The target is the ribosomal processing cysteine protease Prp from a Tissierellia bacterium.

Target sequence: MLNIKLIKSKDFFTGLFISGHAFMGEPGEDIVCASVSTLGITLANYLVEVLKISEEMLGIHAIENDEASILSINIEDENIIEKNEVQNGFKFFEIGMISLLEDYSEYIELIYQEV

Starting minibinder sequence: SSDRITREELDRYFARFRELAERAADDPEAKAELEEVVRRLFEALDRSGQLGGLPPAFPRIMLAGINLFPDNPEILEILLEDMGALLKFILFPH

The two are predicted to dock like this:
């Protein structure tokens, strides 16, 4: 089971938390893990490499090992959060997760957390 | 039944996607062709029976990215590179 949390404040996305196994060991589950991981990594790469926002300002934390994978983004700076380009990155991630849920709802839990 | 898409053919599809993405911000015809060639790839994968290893969401995700970021060729390049690597992993896992 992959657990995805999208974090919002005052109608802005402010962060993301992905947790679960990078490998589930079953055919088909590898594809779901790979798809969610790709979406998360694409968002992180967009924010860092295209928008030139430091990993420190994004609160990026990534852990991958044999037992679990964690990716988190937590942005506290309102000037960064309010940029349309930042919000569009999170919106793309959200669209990707909603699309995957249409096909893989048994493997993915998506929740929203207001802060 | 159709011929299976090879790794080299997939690479050529993604090279074409990147070429079109460079123009999509300023050229609506390039954007429309990018969308069409994405659809053609997945239709070819469907005809060849290769879609059994792919989420049906993949073409929707690629098209959503193209439509959300028409004015930003850098994000389209990242999206296409990352989705291309993912498709290769799924289709040719070894």
């Amino acid at each position: 089971m992959l657990n995805i949390k999208l974090i919002k404040s005052k109608d802005f996305f402010t962060g993301l938390f992905i947790s679960g196994h990078a490998f589930m060991g079953e055919p088909g589950e590898d594809i779901v893990c790979a798809s969610v991981s790709t979406l998360g990594i694409t968002l992180a790469n967009y924010l860092v490499e295209v928008l030139k926002i430091s990993e420190e300002m994004l609160g990026i934390h990534a852990i991958e090992n044999d037992e679990a994978s964690i990716l988190s983004i937590n942005i506290e700076d309102e000037n960064i959060i309010e940029k349309n380009e930042v919000q569009n990155g999170f919106k793309f991630f959200e669209i990707g997760m909603i699309s995957l849920l249409e096909d893989y709802s048994e493997y993915i839990e998506l929740i929203y957390q207001e802060v | 039944s159709s011929d299976r898409i090879t790794r080299e053919e997939l690479d050529r599809y993604f090279a074409r996607f990147r070429e079109l993405a460079e123009r999509a911000a300023d050229d609506p015809e390039a954007k429309a062709e990018l969308e069409e060639v994405v659809r053609r790839l997945f239709e070819a994968l469907d005809r060849s029976g290769q879609l059994g290893g792919l989420p049906p969401a993949f073409p929707r995700i690629m098209l959503a990215g193209i439509n959300l970021f028409p004015d930003n060729p850098e994000i389209l390049e990242i999206l296409l590179e990352d989705m291309g690597a993912l498709l290769k992993f799924i289709l040719f896992p070894h």

Every structure and every effect on binding described here is a computed prediction, not a measurement.

## Step 1: Gly53Pro

Gly53 lies in a binder loop and only grazes the target's Ile31. What does a proline do here?

Result: The design is predicted to bind much more tightly than the start and becomes the incumbent. Pro53 still only grazes Ile31, while the binder's Phe58 gains contact with the target's Ser35. Proline restricts the backbone far more than glycine, so it may hold the loop in a shape suited to binding.

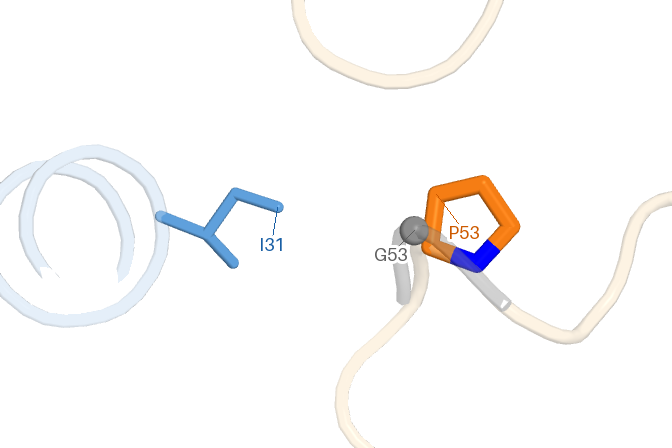
Gly53Pro beside the target's Ile31, with the old side chain in gray, the new one in orange and target residues in blue. The close-ups each come from a single predicted structure, whose polar contacts are dashed; the description keeps to bonds found in a majority of the models.

## Step 2: Asp82Gly

Asp82, in the binder's helix 4, hydrogen-bonds to the target's Thr42. How does the design fare with glycine instead?

Result: The predicted effect is strongly negative, and no reliable bound arrangement emerges. Glycine has no side chain to make the hydrogen bond and also tends to destabilize helices; either could contribute.

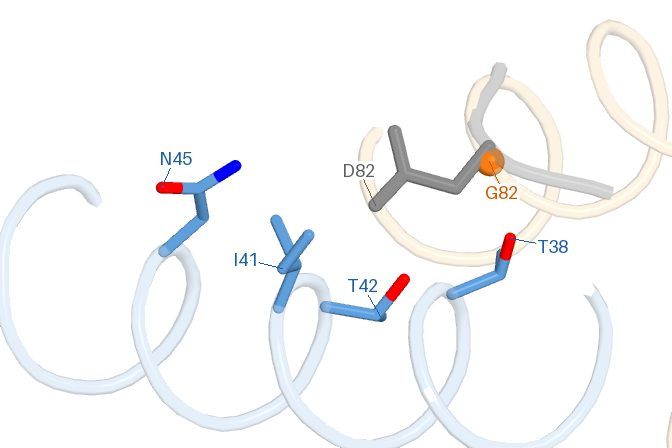
Asp82Gly with the target's Thr38, Ile41, Thr42 and Asn45.

## Step 3: Asn67Glu and Asp82Asn

The binder's Asn67, in helix 3, has no consistent contact with the target, while Asp82 hydrogen-bonds to the target's Thr42. What follows from making them glutamate and asparagine?

Result: Predicted affinity increases, and both substitutions enter the incumbent. Asn82 keeps the hydrogen bond, and Glu67 finds no lasting partner. The binder's Phe58, Ile78 and Phe89 lose contact with the target's Ser35, Val50 and Ala34, respectively. A neutral amide may be easier to bury than a carboxylate, and glutamate suits a helix better than asparagine, but neither substitution can be credited alone.

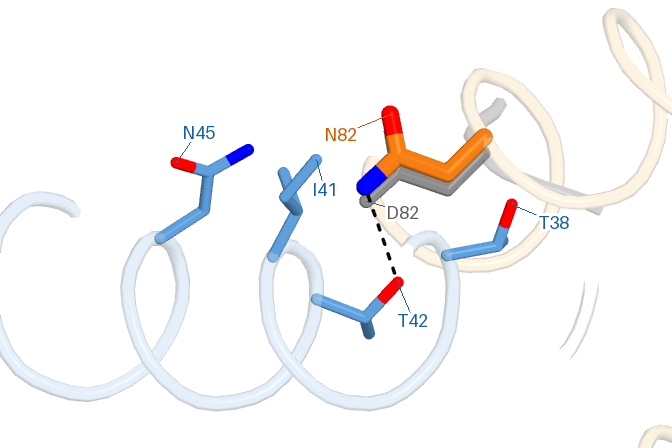
Asp82Asn with the target's Thr38, Ile41, Thr42 and Asn45.

## Step 4: Pro56Tyr

Pro56, in the binder loop before helix 3, rests against the target's Asp103. What happens with a large aromatic residue in its place?

Result: The variant scores far below the incumbent. Tyr56 hardly reaches Asp103 despite its size. The substitution probably costs both a snug fit and the backbone restraint that proline supplies.

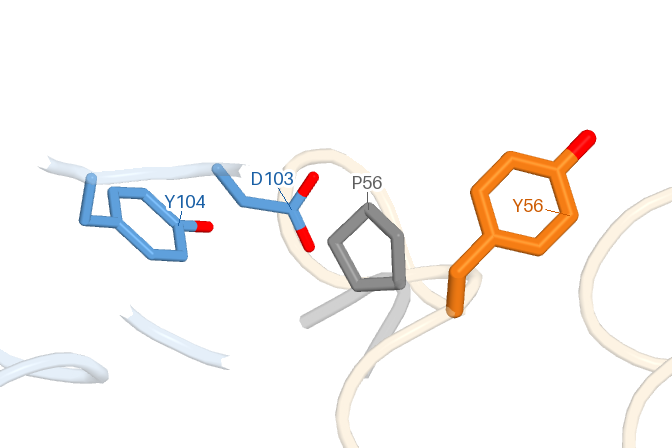
Pro56Tyr near the target's Asp103 and Tyr104.

## Step 5: Ile61Trp

From helix 3, the binder's Ile61 nestles against the target's Leu39, Phe92 and Gly96. How does this hydrophobic patch respond to tryptophan?

Result: The substitution is predicted to impair binding severely, and the complex cannot be modelled with confidence. A target glycine lets a binder side chain approach closely, but the space is probably too small for tryptophan's double ring.

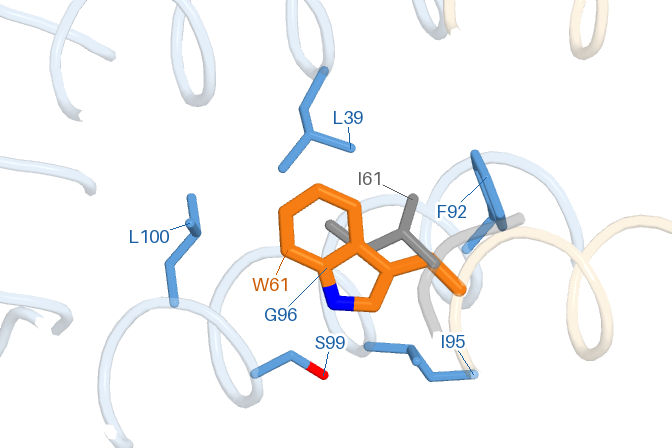
Ile61Trp among the target's Leu39, Phe92, Ile95, Gly96, Ser99 and Leu100.

## Step 6: Phe69Leu and Phe89Trp

The binder's loop residue Phe69 lies against the target's Tyr46, Asn88 and Phe92, while Phe89, in helix 4, has no persistent contact. What comes of shrinking the first and enlarging the second?

Result: Predicted affinity decreases sharply. Leu69 retains Asn88 and Phe92 but loses Tyr46. Trp89 reaches the target's Asp30, Ile31 and Ala34, and the binder's Ile61 picks up the target's Leu100. Lost aromatic packing at position 69 may outweigh these additions, although the bulk of Trp89 could also be responsible.

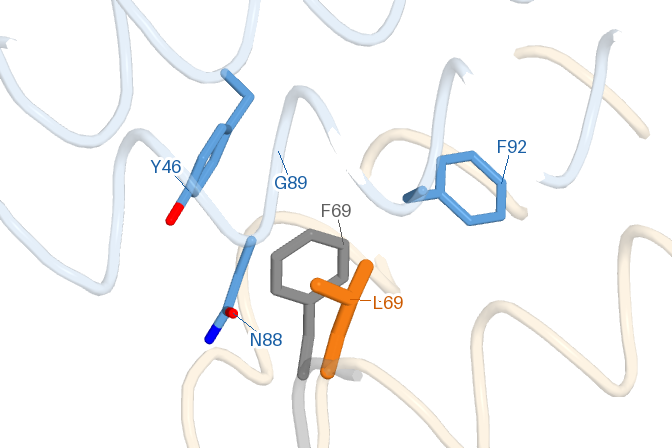
Phe69Leu with the target's Tyr46, Asn88, Gly89 and Phe92.

## Step 7: Pro56Arg and Glu74Gln

The binder's Pro56 touches the target's Asp103, and Glu74, in helix 4, touches the target's Val50. What is the effect of adding a positive charge at the first position and removing a negative one at the second?

Result: The design is predicted to bind much more weakly. Yet Arg56 forms a salt bridge and a backbone hydrogen bond with Asp103, and Gln74 stays on Val50. The binder's Ala57 also gains a backbone hydrogen bond to Asp103, and Phe58 regains the target's Ser35. These contacts do not explain the drop. Losing proline is a plausible cause, given step 4, but Gln74 may contribute.

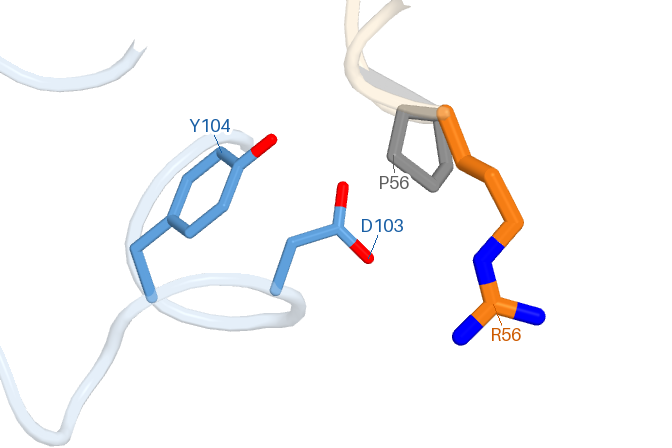
Pro56Arg near the target's Asp103 and Tyr104.

## Step 8: Pro56Glu

The binder's Pro56, which sits against the target's Asp103, now becomes glutamate with no other change. How does an acidic side chain fare?

Result: The predicted effect is strongly negative, although the binder's Glu56 and Ala57 both make backbone hydrogen bonds to Asp103. Like charges may repel, but aromatic, basic and acidic replacements have all accompanied large drops. The simplest inference is that the loop depends on proline's shape and rigidity.

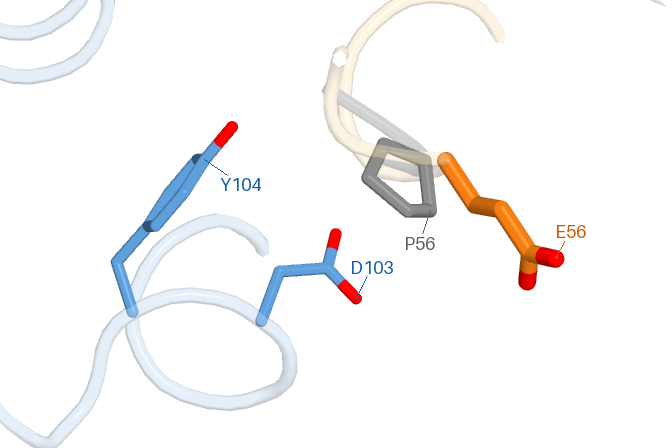
Pro56Glu near the target's Asp103 and Tyr104.

## Step 9: Ala64Gln

Ala64, in the binder's helix 3, lightly brushes the target's Phe92 and Ile95. What does a longer, polar side chain do?

Result: This variant scores far below the incumbent. Gln64 presses on Ile95, and the binder's Phe58 and Leu79 gain the target's Ser35 and Thr42, respectively, but Ile61 loses the target's Phe92. Glutamine may crowd the helix while placing a polar group against a nonpolar surface.

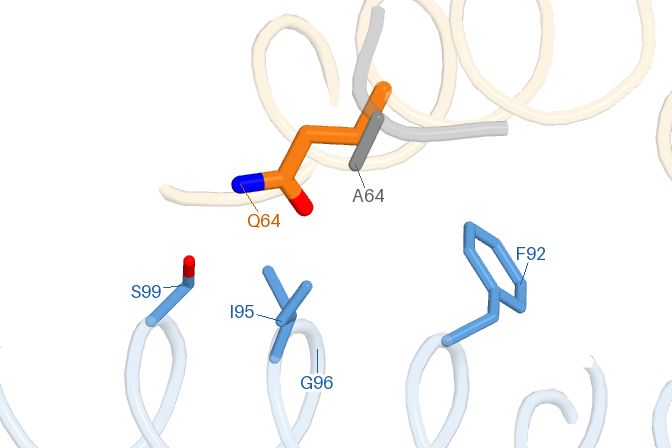
Ala64Gln with the target's Phe92, Ile95, Gly96 and Ser99.

## Step 10: Leu54Ile and Leu68Phe

The binder's loop residue Leu54 skims the target's Tyr104, and Leu68, in helix 3, leans on the target's Phe92. How do isoleucine and phenylalanine compare?

Result: Predicted affinity is essentially unchanged, so the incumbent stays. Ile54 has no stable contact, while Phe68 spreads across the target's Asn88, Lys91, Phe92 and Ile95. The binder's Arg60, Ile61 and Ile75 gain packing with the target's Ser99, Leu100 and Asn45, respectively. However, Ile61 leaves Phe92, the binder's Phe69 leaves Asn88, and its Asn82 loses the hydrogen bond to the target's Thr42. Gains and losses may cancel.

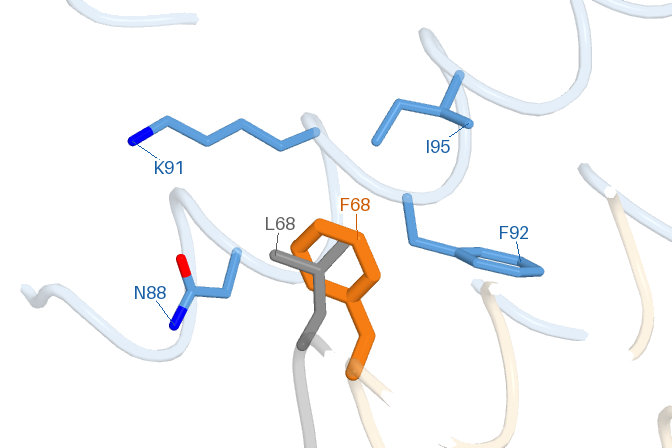
Leu68Phe with the target's Asn88, Lys91, Phe92 and Ile95.

## Step 11: Arg60Glu and Ile90Met

The binder's Arg60, in helix 3, forms a salt bridge with the target's Glu102, and Ile90, in helix 4, contacts the target's Ile31. What happens when a charge reversal accompanies a hydrophobic swap?

Result: The pair is predicted to impair binding greatly, leaving no dependable model of the complex. Glu60 would face the target's acidic Glu102 and Asp103, making repulsion the likelier cause, though Met90 is not tested separately.

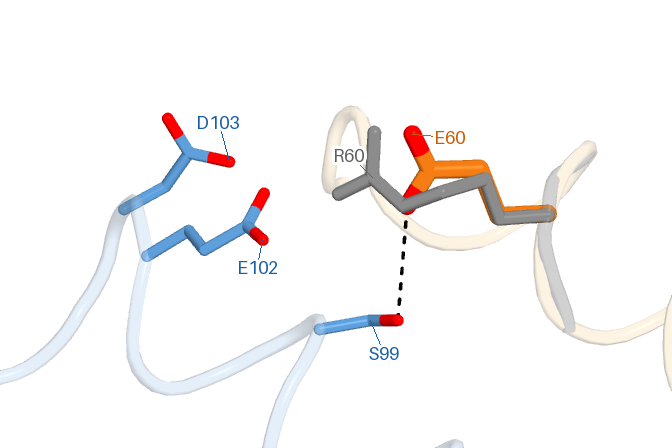
Arg60Glu near the target's Ser99, Glu102 and Asp103.

## Step 12: Ile75Met

Ile75, in the binder's helix 4, sits against the target's Tyr46. Does an unbranched hydrophobic side chain change anything?

Result: The design is predicted to bind more tightly and becomes the incumbent. Met75 has the same partner, so the contacts alone do not account for the gain. Flexible, sulfur-containing methionine may fit the aromatic ring better, and it is also more favorable in a helix.

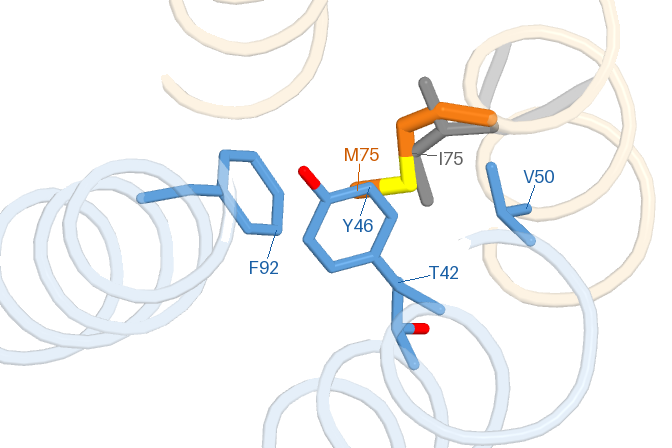
Ile75Met with the target's Thr42, Tyr46, Val50 and Phe92.

## Step 13: Ile61Thr

The binder's Ile61 contacts the target's Leu39, Phe92 and Gly96. How does the smaller, polar threonine perform there?

Result: Predicted affinity decreases. Thr61 keeps Phe92 and Gly96 and hydrogen-bonds to the target's Ser99, but loses Leu39. The binder's Pro53 gains a backbone hydrogen bond to the target's Tyr104, while Pro55 loses the target's Ile31 and Arg60 loses its hydrogen bond to the Ser99 backbone. Together with step 5, this suggests that the site prefers a medium-sized hydrophobic residue.

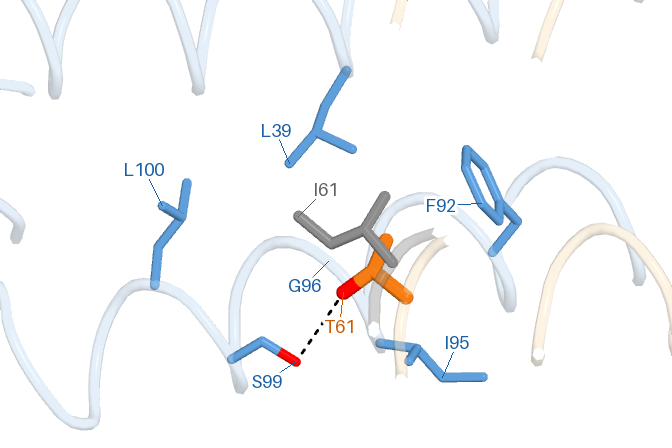
Ile61Thr among the target's Leu39, Phe92, Ile95, Gly96, Ser99 and Leu100.

## Step 14: Met83Phe

Met83, in the binder's helix 4, makes only glancing contact with the target's Thr38. What does an aromatic ring do here?

Result: The variant scores about level with the incumbent and is not kept. Phe83 settles against the target's Thr38 and Leu39, but the binder's Leu86 loses the target's Ser35 and Thr38. The ring appears to trade its neighbor's packing for its own.

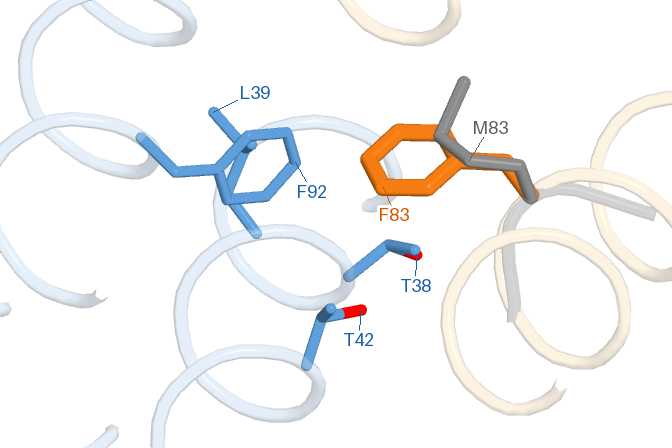
Met83Phe with the target's Thr38, Leu39, Thr42 and Phe92.

## Step 15: Ile61Thr and Leu68Ile

In the binder's helix 3, Ile61 touches the target's Leu39, Phe92 and Gly96, and Leu68 touches the target's Lys91 and Phe92. How does Thr61 fare when paired with Ile68?

Result: The predicted effect is negative. Thr61 retains only Phe92, and Ile68 exchanges Lys91 for the target's Asn88. As in step 13, the binder's Pro55 loses the target's Ile31, and Arg60 loses its hydrogen bond to the target's Ser99 backbone. The repeated pattern points to threonine as the likely cause.

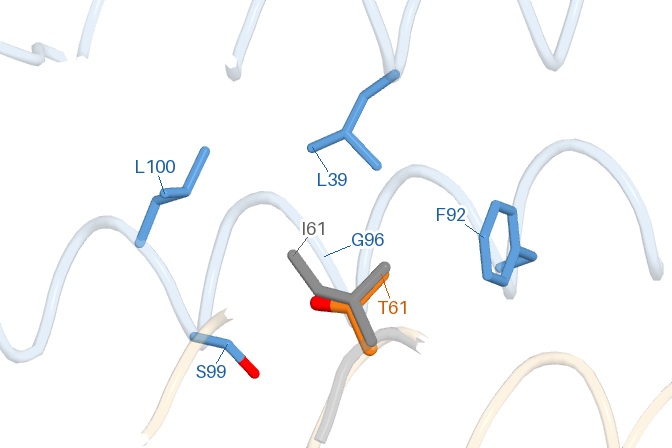
Ile61Thr with the target's Leu39, Phe92, Gly96, Ser99 and Leu100.

## Step 16: Leu79Ile

Leu79, in the binder's helix 4, rests on the target's Phe92. Does it matter where this side chain branches?

Result: The predicted effect is neutral, and the incumbent stands. Ile79 keeps Phe92, while the binder's Ile61 loses the target's Leu39. Either isomer seems to cover the ring adequately, and losing the Leu39 contact is probably not enough to explain the drops seen with Thr61.

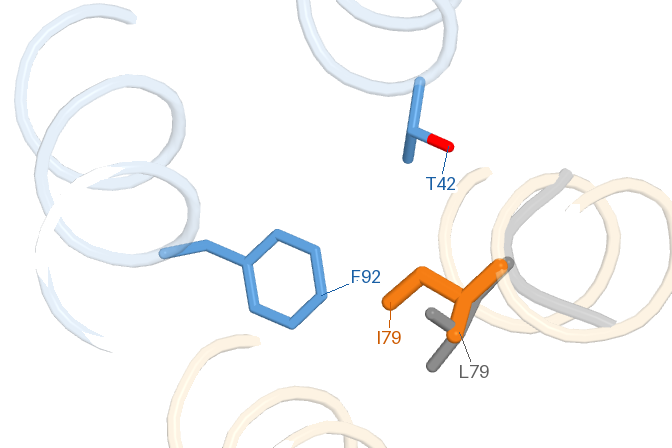
Leu79Ile with the target's Thr42 and Phe92.

## Step 17: Leu68Ile

The binder's Leu68 lies against the target's Lys91 and Phe92. What does isoleucine do here on its own?

Result: Predicted affinity holds steady, and the substitution is not carried forward. Ile68 contacts the target's Asn88 and Phe92, and the binder's Ile61 gains the target's Leu100. Position 68 appears to accept different hydrophobic shapes, which supports attributing the decline in step 15 to Thr61.

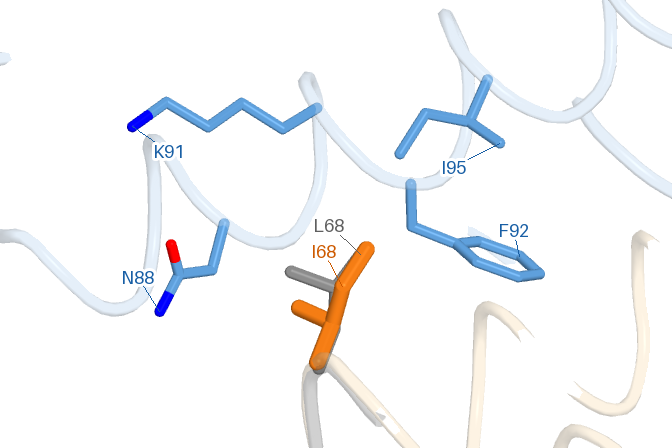
Leu68Ile with the target's Asn88, Lys91, Phe92 and Ile95.

## What the target wants

The best design is the incumbent from step 12, which carries Gly53Pro, Asn67Glu, Ile75Met and Asp82Asn. It is predicted to bind much more tightly than the start, with a confidently modelled interface.

Final sequence: SSDRITREELDRYFARFRELAERAADDPEAKAELEEVVRRLFEALDRSGQLGPLPPAFPRIMLAGIELFPDNPEMLEILLENMGALLKFILFPH

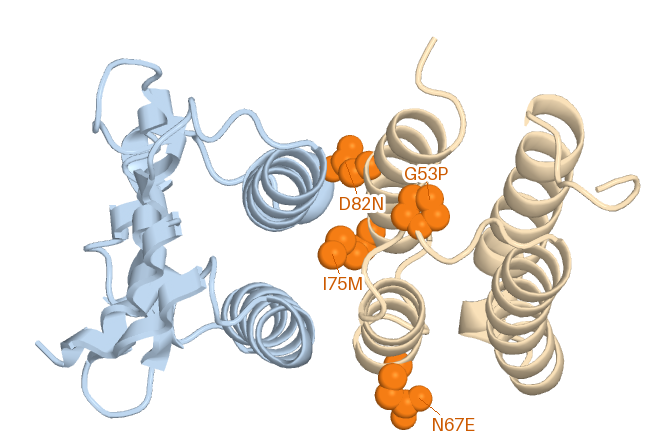
The whole final complex, with the target in pale blue, the binder in pale orange and side chains that differ from the start as orange spheres.

The predictions favor a closely fitted hydrophobic core around the target's Phe92 and Tyr46. On the binder, this means isoleucine at 61, a small residue at 64, methionine at 75 and probably phenylalanine at 69. Leucine and isoleucine serve about equally at 68 and 79. Further along helix 4, the binder's Leu86 covers the target's Ala34, Ser35 and Thr38, and Ile90 meets its Ile31, though neither is varied alone.

Around that core, the predictions favor prolines at binder positions 53 and 56, and a hydrogen-bonding side chain such as asparagine at 82, facing the target's Thr42. They also appear to favor arginine at 60, opposite the target's Glu102 and Asp103.

The changes they disfavor in the binder are replacing Pro56, putting tryptophan or threonine at 61, glutamine at 64 or glycine at 82, and probably placing an acid at 60. Added contacts alone are a poor guide, since several variants make new ones with no gain in predicted affinity.